Profilin, a small actin-binding protein, here from calanoid copepods, poses a problem of fitting against rings. Its two chain ends meet in a patch rich in tryptophan, tyrosine and phenylalanine. A binder has to cover these greasy side chains while finding partners for the polar groups among them.

The target sequence: MSWQQYVDTQMIQKQMSKAAIAGQDGSIWAKSNGFNLTPDEVKKILDSYNDPSILASGGINIEGRKYFFLSGTDDVIRGKQGKGGVHLVKTTQTLLIGIYEEPMAPAQAATITESLGEYLKGFGY

The starting antibody Fv: VH: EVKLEESGGGLVQPGRSMKLSCVASGFDFSNSFMNWVRQSPEKGLEWIAQILPKKFGSETYYSDSVKGRFTISRDDSKSSVYLQMKNLRSEDMGIYYCTWVQPYDDNWGQGTSVTVSS VL: DVVMTQTPLSLPVSLGDQASISCRSSQSLDPKDNFNFLHWYLQKPGQSPKLLIHRTSNRASGVPDRFSGSGSGTDFTLKISRVEAEDLGVYFCSQRSPESATFGGGTKLELK

A model of the two together, with the target as the first chain:
């Protein structure tokens, strides 16, 4: 299965609004159609895993839009914008980016994004 | 110590069925990605099937050469993986290995021999 | 399916020689292009294959540093700096995705 197939079948077909898989150098390996994610945005997200204070003061910027930082762990960062949000999962070699909107609940977005992350980590990604 | 022990091979006539077993120990079997790989003089090493961990619904994948004829299954309570082979053909002959796939390693059993002959 | 082509089929050596084995894939195995790892295996006589190198260049546990892997895209190489008797056997390259794998035809490393 290609990176684009993982985005399409494991995230978008499961009703995420937008999704991407990126490398930890900031390069975007696959993304859903019309997702205007930039490598600079990916790099800033990756930096925030090392320094969470960036998120508390600046939020999470995706497509030039700010998501309010809700919570984070070593691997998972959550943000909110209105009734939608973003679920970010860092794996060994990737960053998974999931944007959700109503009617998807944050817990559903977490399950979808984190399940793919656990699968990729099981193969060394 | 990781151990994988295959059994159930032997001589079988074309068109007949055979079930291979693999008993595992030394690791968390229920969270394991388990595979069958066969080796023949003519085709070399050939991946046959995979069954995913329980947390991924134990989903299965097959090579095109066996799809529809072979079924991989697991019994986590017995730390065992199986390969049900139906409608066997001469090209199915070989040594069948059970493998445990990990992020940066894999483990292979010693293999069980399958001979398809009239 | 990704086809893996190994050369040579047989590699006669003397102990102490440097050895080099080539593997070519029908599709790019770079992580950003495809979801595939390149592995190398050694099968000694009477044994099952054992992982030697994972993800192109990373030695598996217990593998001596005289083994090195390199390559990218479609072209990969396994090198042995000084062949020892325990290194004799058949070497396989493999590509692996989470849902499938394919193997090269093998290269027999044997004494002259």
């Amino acid at each position: 299965m290609s990176w684009q197939q993982y985005v399409d079948t494991q995230m978008i077909q499961k009703q995420m609004s937008k999704a991407a898989i990126a490398g930890q150098d900031g390069s975007i390996w696959a993304k859903s159609n019309g997702f205007n994610l930039t490598p600079d945005e990916v790099k800033k997200i990756l930096d925030s895993y090392n320094d969470p204070s960036i998120l508390a003061s600046g939020g999470i910027n995706i497509e030039g839009r700010k998501y309010f930082f809700l919570s984070g762990t070593d691997d998972v960062i959550r943000g909110k914008q209105g009734k939608g949000g973003v679920h970010l999962v860092k794996t060994t070699q990737t960053l998974l980016i999931g944007i959700y909107e109503e009617p998807m609940a944050p817990a559903q977005a977490a399950t979808i994004t984190e399940s793919l992350g656990e699968y990729l980590k099981g193969f060394g990604y | 110590e990781v151990k994988l022990e295959e059994s159930g091979g032997g001589l079988v006539q074309p068109g007949r069925s055979m079930k291979l077993s693999c008993v595992a120990s030394g690791f968390d079997f229920s969270n394991s990605f388990m595979n069958w790989v066969r080796q023949s003089p003519e085709k070399g090493l050939e991946w046959i099937a995979q069954i995913l961990p329980k947390k991924f619904g134990s989903e299965t994948y097959y090579s095109d050469s066996v799809k529809g004829r072979f079924t991989i299954s697991r019994d986590d309570s017995k730390s065992s993986v199986y390969l049900q082979m139906k409608n066997l053909r001469s090209e199915d002959m070989g040594i069948y290995y059970c493998t445990w796939v990990q992020p940066y390693d894999d483990n292979w059993g010693q293999g069980t021999s399958v001979t398809v002959s009239s | 399916d990704v086809v893996m082509t190994q050369t040579p089929l047989s590699l006669p050596v003397s102990l102490g020689d440097q050895a080099s084995i080539s593997c070519r894939s029908s599709q790019s195995l770079d992580p950003k292009d495809n979801f595939n790892f390149l592995h190398w295996y050694l099968q000694k006589p009477g044994q099952s294959p054992k992982l030697l190198i994972h993800r192109t260049s990373n030695r598996a546990s217990g593998v001596p540093d005289r083994f090195s892997g390199s390559g990218s895209g479609t072209d990969f190489t396994l090198k042995i700096s000084r062949v020892e008797a325990e290194d004799l056997g058949v070497y396989f390259c493999s590509q692996r995705s989470p849902e499938s794998a394919t193997f090269g035809g093998g290269t027999k490393l044997e004494l002259k």

Residues are numbered sequentially along each chain. Antibody residues carry VH or VL, and the rest belong to profilin. Every structure and binding effect here is a computer prediction, not a measurement.

At the start, VL's CDR-L1 lies against W3, Y6, W29 and the terminal Y125, while CDR-L3 reaches M1, Y6, Y119 and F123. The VH loops cover the stretch from E118 to G124. Each step tests a mutation on the working design, the best one so far.

## Step 1: VL F37M

Q: Is the predicted effect of VL F37M on affinity enhancing, neutral or detrimental?

A: Neutral. In CDR-L1, VL F37 rests against G124 and Y125. Methionine keeps Y125 and trades G124 for F123, so a flexible hydrophobic chain seems able to stand in for the ring. The working design keeps phenylalanine.

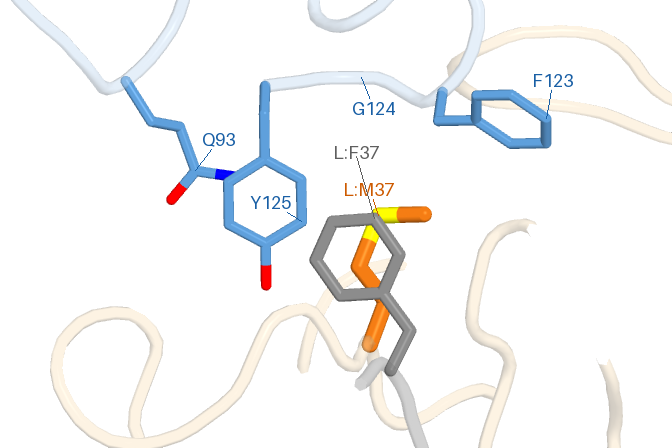
VL F37M near Q93, F123, G124 and Y125, with the old side chain in gray, the new one in orange and target residues in blue. Each close-up shows one of several predicted models, with close polar atoms joined by dashes; a bond that most other predictions lack is treated as absent in the text.

## Step 2: VL F37R

Q: Is VL F37R a predicted upgrade over the working design?

A: No, it's a large downgrade. The contacts with G124 and Y125 give way to a complex that cannot be modelled reliably. Arginine is long and flexible like methionine, but its charge is probably costly to bury here.

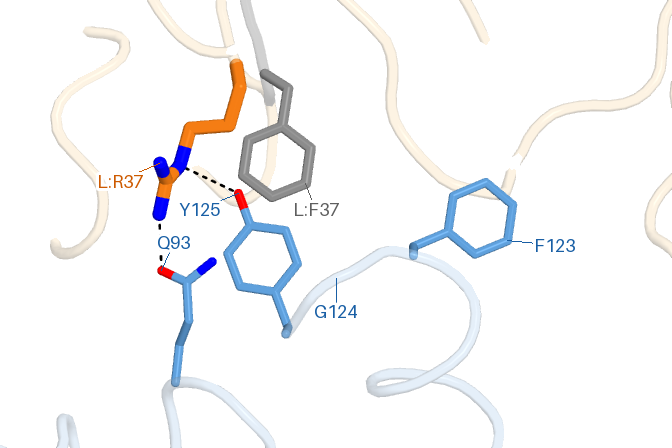
VL F37R beside profilin's Q93, F123, G124 and Y125.

## Step 3: VL F37D

Q: What's the likely effect of VL F37D?

A: Likely a large loss in binding, again with no dependable pose. Aspartate is short and charged, a poor cover for G124 and Y125. With both charges faring badly, the position appears to prefer a nonpolar side chain.

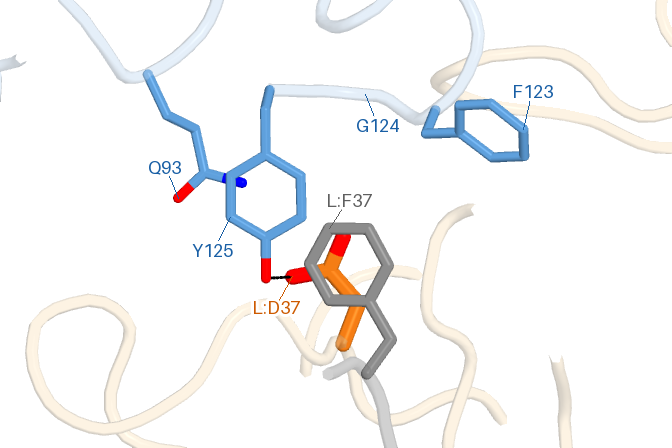
VL F37D with Q93, F123, G124 and Y125 of the target.

## Step 4: VL N34G

Q: Is the antibody predicted to bind better with VL N34G?

A: Yes, better. The CDR-L1 asparagine only grazes W3 and Y125, whereas glycine hydrogen-bonds to Y125 through its backbone. VH P103 also gains contact with F123. Glycine allows backbone angles that other residues resist, which may let the loop settle closer. VL N34G joins the working design.

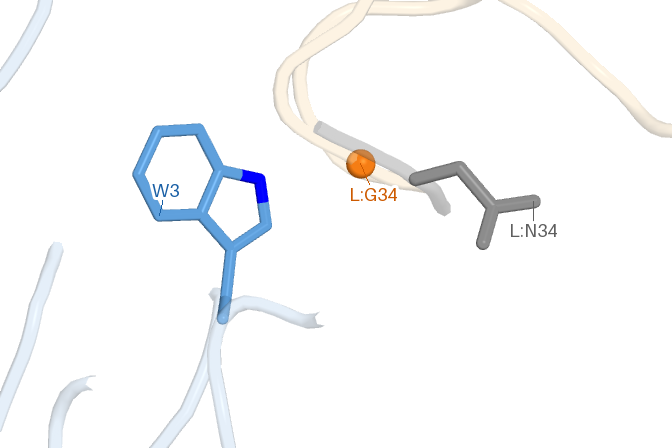
VL N34G next to profilin's W3.

## Step 5: VL P31D

Q: How does the predicted effect of VL P31D classify: enhancing, neutral or detrimental?

A: Strongly detrimental. This CDR-L1 proline sits against W29 and Y125, and its backbone hydrogen-bonds to W3. With aspartate, the binding pose becomes uncertain. Losing the ring plausibly loosens the loop, while putting a charge among aromatics.

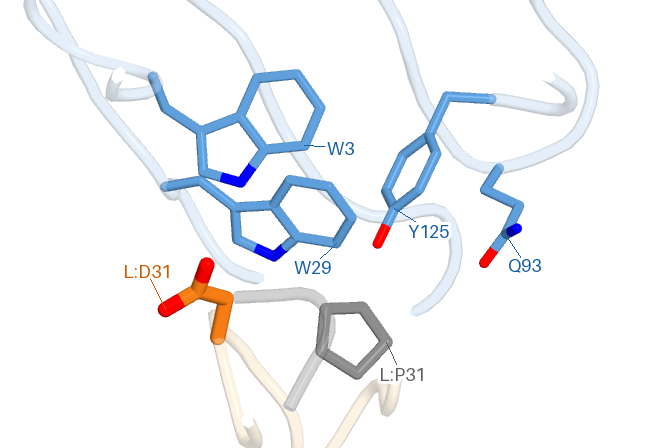
VL P31D overlaid on the earlier design's pose, with W3, W29, Q93 and Y125.

## Step 6: VL F35Y

Q: Does VL F35Y upgrade the working design's predicted binding?

A: No, it's a steep downgrade. VL F35, also in CDR-L1, nestles among W3, Y6, L120, F123 and Y125. Tyrosine adds just a hydroxyl, yet yields no trustworthy complex. This hydrophobic hollow may lack room for the extra atom, or a partner for it.

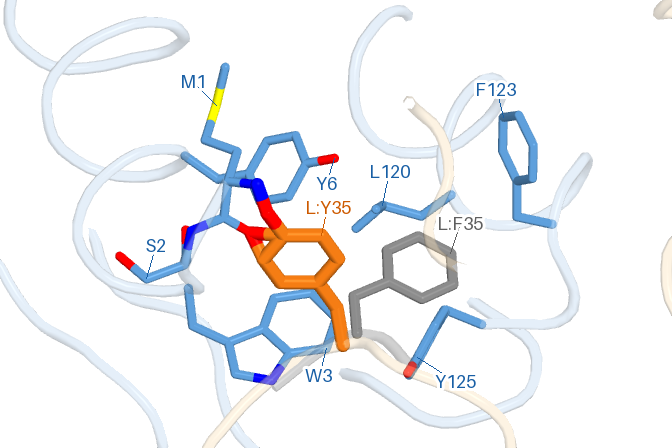
VL F35Y amid W3, Y6, L120, F123 and Y125.

## Step 7: VL K32L

Q: What is VL K32L likely to do?

A: Likely weaken binding a great deal. The CDR-L1 lysine lies against W29, and the leucine variant has no clear pose. Lysine can lay its long chain along a ring while keeping its charge in water, which short, branched leucine may be unable to mimic.

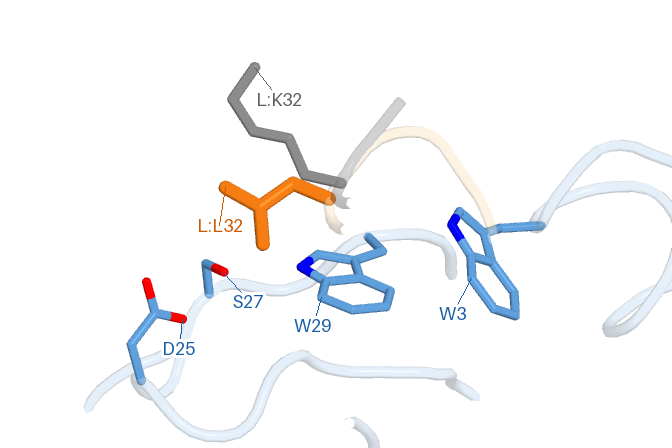
VL K32L placed on the earlier design's pose, near W3, D25, S27 and W29.

## Step 8: VL N36S

Q: Should the antibody bind better with VL N36S?

A: No, it is predicted to bind far worse. VL N36 only brushes Y125, yet serine leaves the complex unresolved. So slight a contact doesn't explain the loss; the asparagine may help shape CDR-L1.

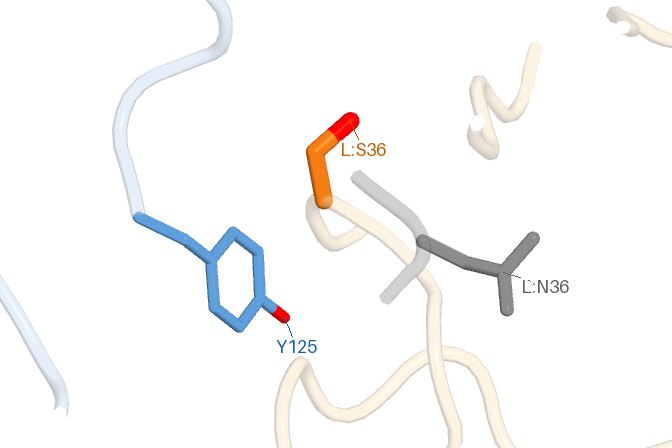
VL N36S superimposed on the earlier design's pose, beside Y125.

## Step 9: VL E99D

Q: Is VL E99D expected to be enhancing, neutral or detrimental for affinity?

A: Detrimental. From CDR-L3, VL E99 hydrogen-bonds to the backbone of M1 and to Y6 and Y119. Aspartate gives no reliable pose. It keeps the charge but is one carbon shorter, so it probably falls short of these partners.

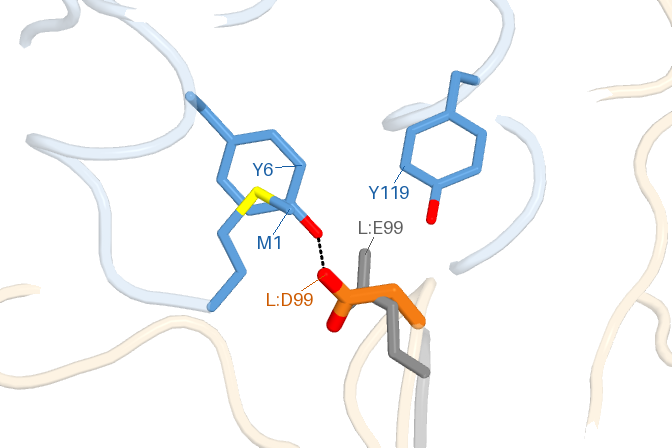
VL E99D facing M1, Y6 and Y119.

## Step 10: VL F35L

Q: Is VL F35L an upgrade for predicted binding?

A: No, it's a downgrade, though milder than with tyrosine. Where phenylalanine meets W3, Y6, L120, F123 and Y125, leucine finds no convincing arrangement. Being hydrophobic is apparently not enough here, and shape may matter too.

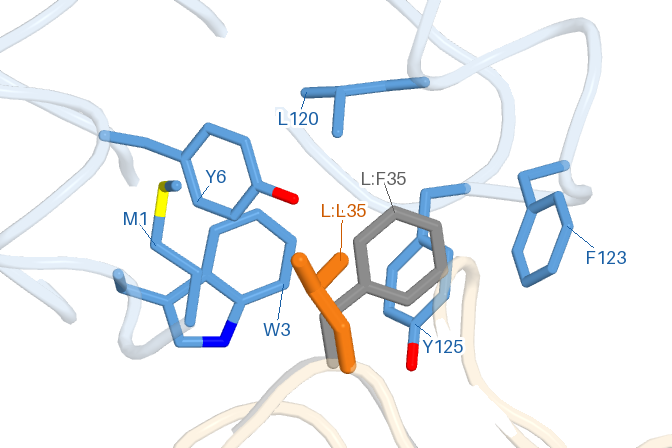
VL F35L surrounded by W3, Y6, L120, F123 and Y125.

## Step 11: VL D33G

Q: What effect is VL D33G likely to have?

A: Likely a major loss in binding. VL D33 makes only glancing contact with W3, but with glycine the pose is no longer well defined. The contacts offer little explanation. Perhaps the aspartate steadies CDR-L1, and a second glycine beside VL G34 leaves it too floppy.

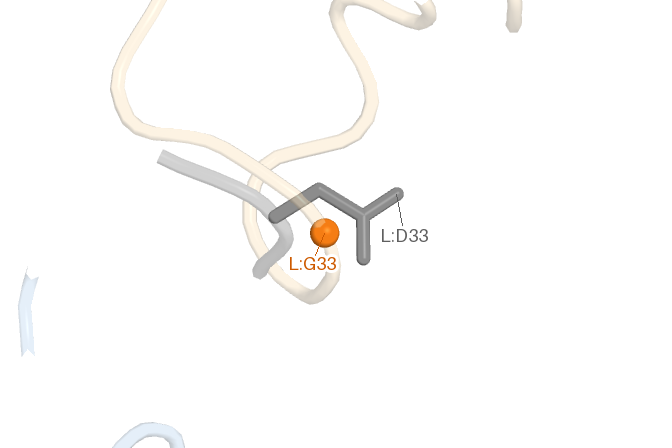
VL D33G, with no target residue near enough to be drawn.

## Step 12: VL P31Y

Q: Does the modelled antibody bind better with VL P31Y?

A: No, far worse. Proline's fit against W29 and Y125 and its backbone bond to W3 give way to an uncertain pose. An aromatic neighborhood might seem to invite tyrosine, but it is bulkier and cannot restrain the backbone as proline does.

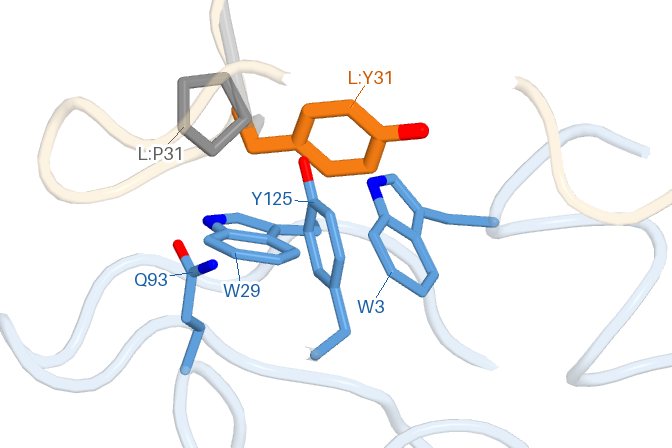
VL P31Y laid over the earlier design's pose, with W3, W29, Q93 and Y125.

## Step 13: VH F56I

Q: Enhancing, neutral or detrimental: what is predicted for VH F56I?

A: Highly detrimental. In CDR-H2, VH F56 leans on E118 and Y119 of profilin's last helix. Isoleucine produces no credible complex. A broad, flat ring presumably covers this helix face better than a branched chain.

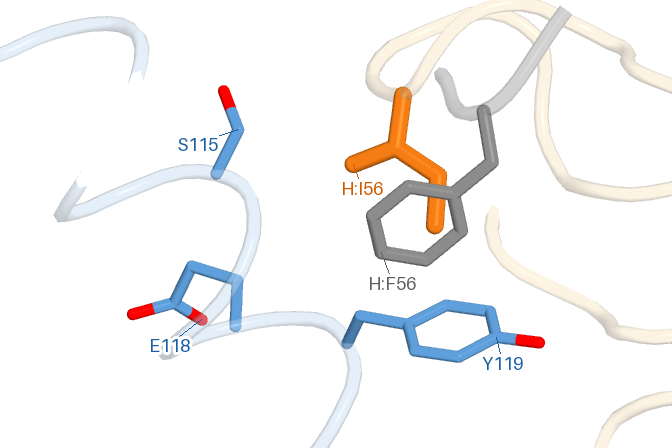
VH F56I alongside S115, E118 and Y119.

## Step 14: VL F35P

Q: Is VL F35P expected to be an upgrade over the working design?

A: Yes, a large upgrade. Proline gives up phenylalanine's contacts with L120 and F123, keeps W3, Y6 and Y125, and adds S2 and a backbone hydrogen bond to Y125.

The neighbors shift too. The backbone of VL F37 now bonds to Y125, VL P98 meets that same residue, and VH V101 reaches F123. Meanwhile VL G34 loses its bond to Y125, and VH P103 loses F123 and G124. Proline may fix CDR-L1 in a shape that wraps profilin's terminus, something neither tyrosine nor leucine would enforce. VL F35P is carried forward.

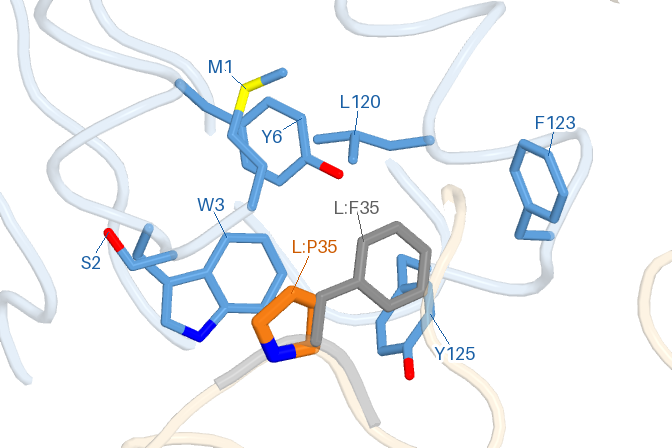
VL F35P among S2, W3, Y6, L120, F123 and Y125.

## Step 15: VH Y104M

Q: What's the likely result of VH Y104M?

A: Likely a loss in binding. The CDR-H3 tyrosine covers G124, while methionine makes no lasting contact with profilin. VH P103 picks up F123 and G124, but VH V101 loses F123, and VL F37 loses Q93 and its backbone bond to Y125. A flat ring over the glycine may help keep both chains seated.

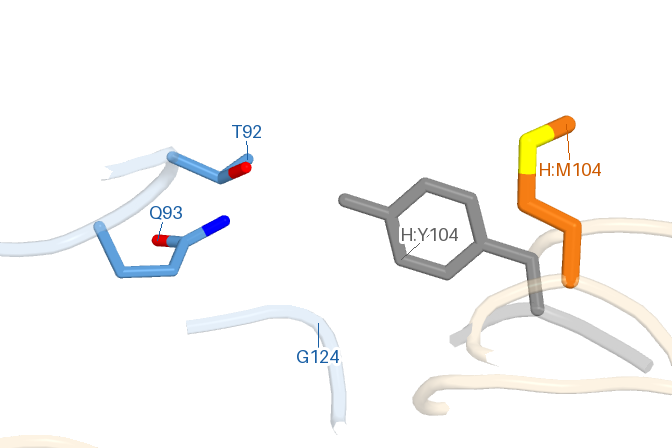
VH Y104M near T92, Q93 and G124.

## Step 16: VL P31M

Q: Is binding predicted to improve with VL P31M?

A: No, it is far worse. Proline here touches W29 and bonds to W3 through its backbone, and methionine gives no settled pose. Charged, aromatic and flexible nonpolar replacements all lose heavily, suggesting that proline's compact, rigid ring is what counts.

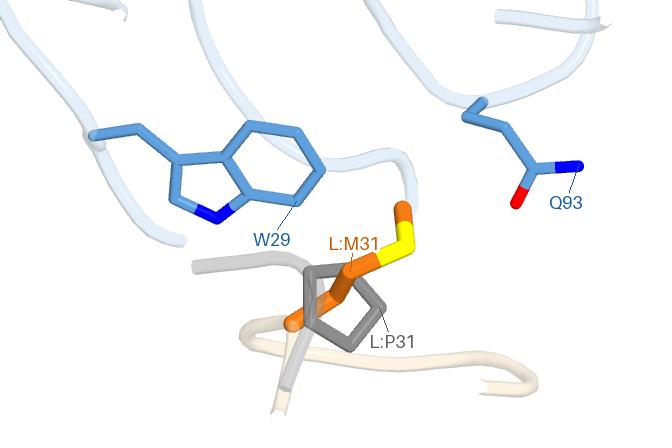
VL P31M set onto the earlier design's pose, beside W29 and Q93.

## Step 17: VL E99A

Q: Is VL E99A computed to be enhancing, neutral or detrimental for affinity?

A: Severely detrimental. Glutamate both touches and hydrogen-bonds to M1, Y6 and Y119, and the alanine variant cannot be placed with confidence. Alanine fares worse than aspartate, consistent with a need for both the carboxylate and its reach.

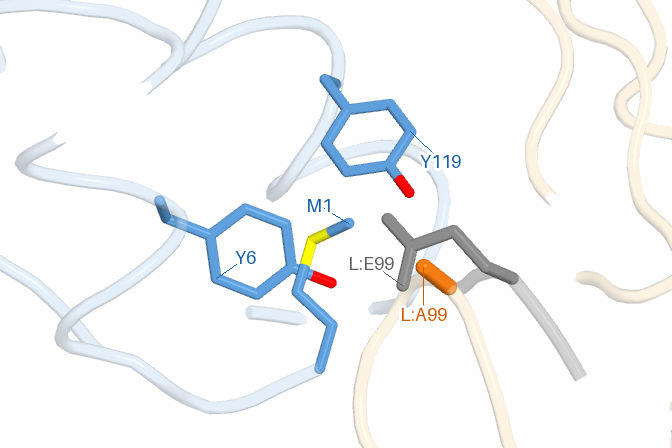
VL E99A opposite M1, Y6 and Y119.

## The resulting design

The best design overall comes from step 14 and carries VL N34G and VL F35P. It is predicted to bind far better than the start, with a confidently modelled interface.

Its sequence: VH: EVKLEESGGGLVQPGRSMKLSCVASGFDFSNSFMNWVRQSPEKGLEWIAQILPKKFGSETYYSDSVKGRFTISRDDSKSSVYLQMKNLRSEDMGIYYCTWVQPYDDNWGQGTSVTVSS VL: DVVMTQTPLSLPVSLGDQASISCRSSQSLDPKDGPNFLHWYLQKPGQSPKLLIHRTSNRASGVPDRFSGSGSGTDFTLKISRVEAEDLGVYFCSQRSPESATFGGGTKLELK

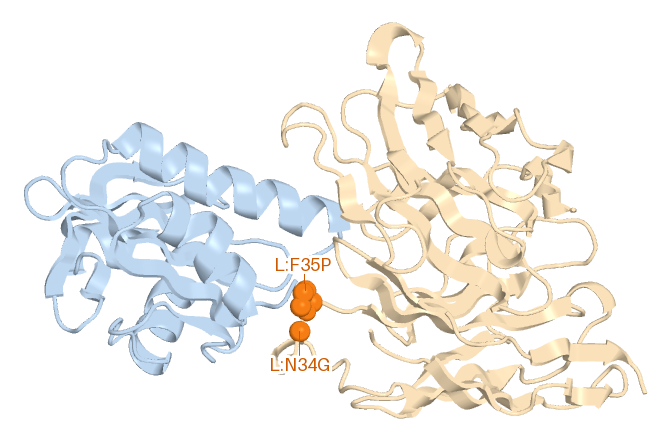
The whole final complex, with profilin in pale blue, the antibody in pale orange and the side chains changed from the start as orange spheres.

## What this profilin wants

The predictions favor a precisely shaped CDR-L1 that fits against W3, Y6 and W29 and meets Y125 with backbone hydrogen bonds. That means proline at VL 31 and VL 35, with glycine at VL 34; the VL 35 proline is tested only alongside that glycine. VL K32 is best left against W29, and VL 37 suits a sizeable nonpolar residue, with methionine matching phenylalanine in the starting design.

Elsewhere, they favor a full-length glutamate at VL 99 to link M1, Y6 and Y119, and aromatic rings at VH 56 and VH 104 to cover E118, Y119 and G124. VH F33, VH V101 and VL P98 complete the modelled packing around Y119 and F123, though none is varied here.

They count against a charge at VL 37, a shorter side chain at VL 99, and tyrosine or leucine at VL 35. They also warn against trimming VL D33 or VL N36, which hardly touch the target when tested yet prove costly to change.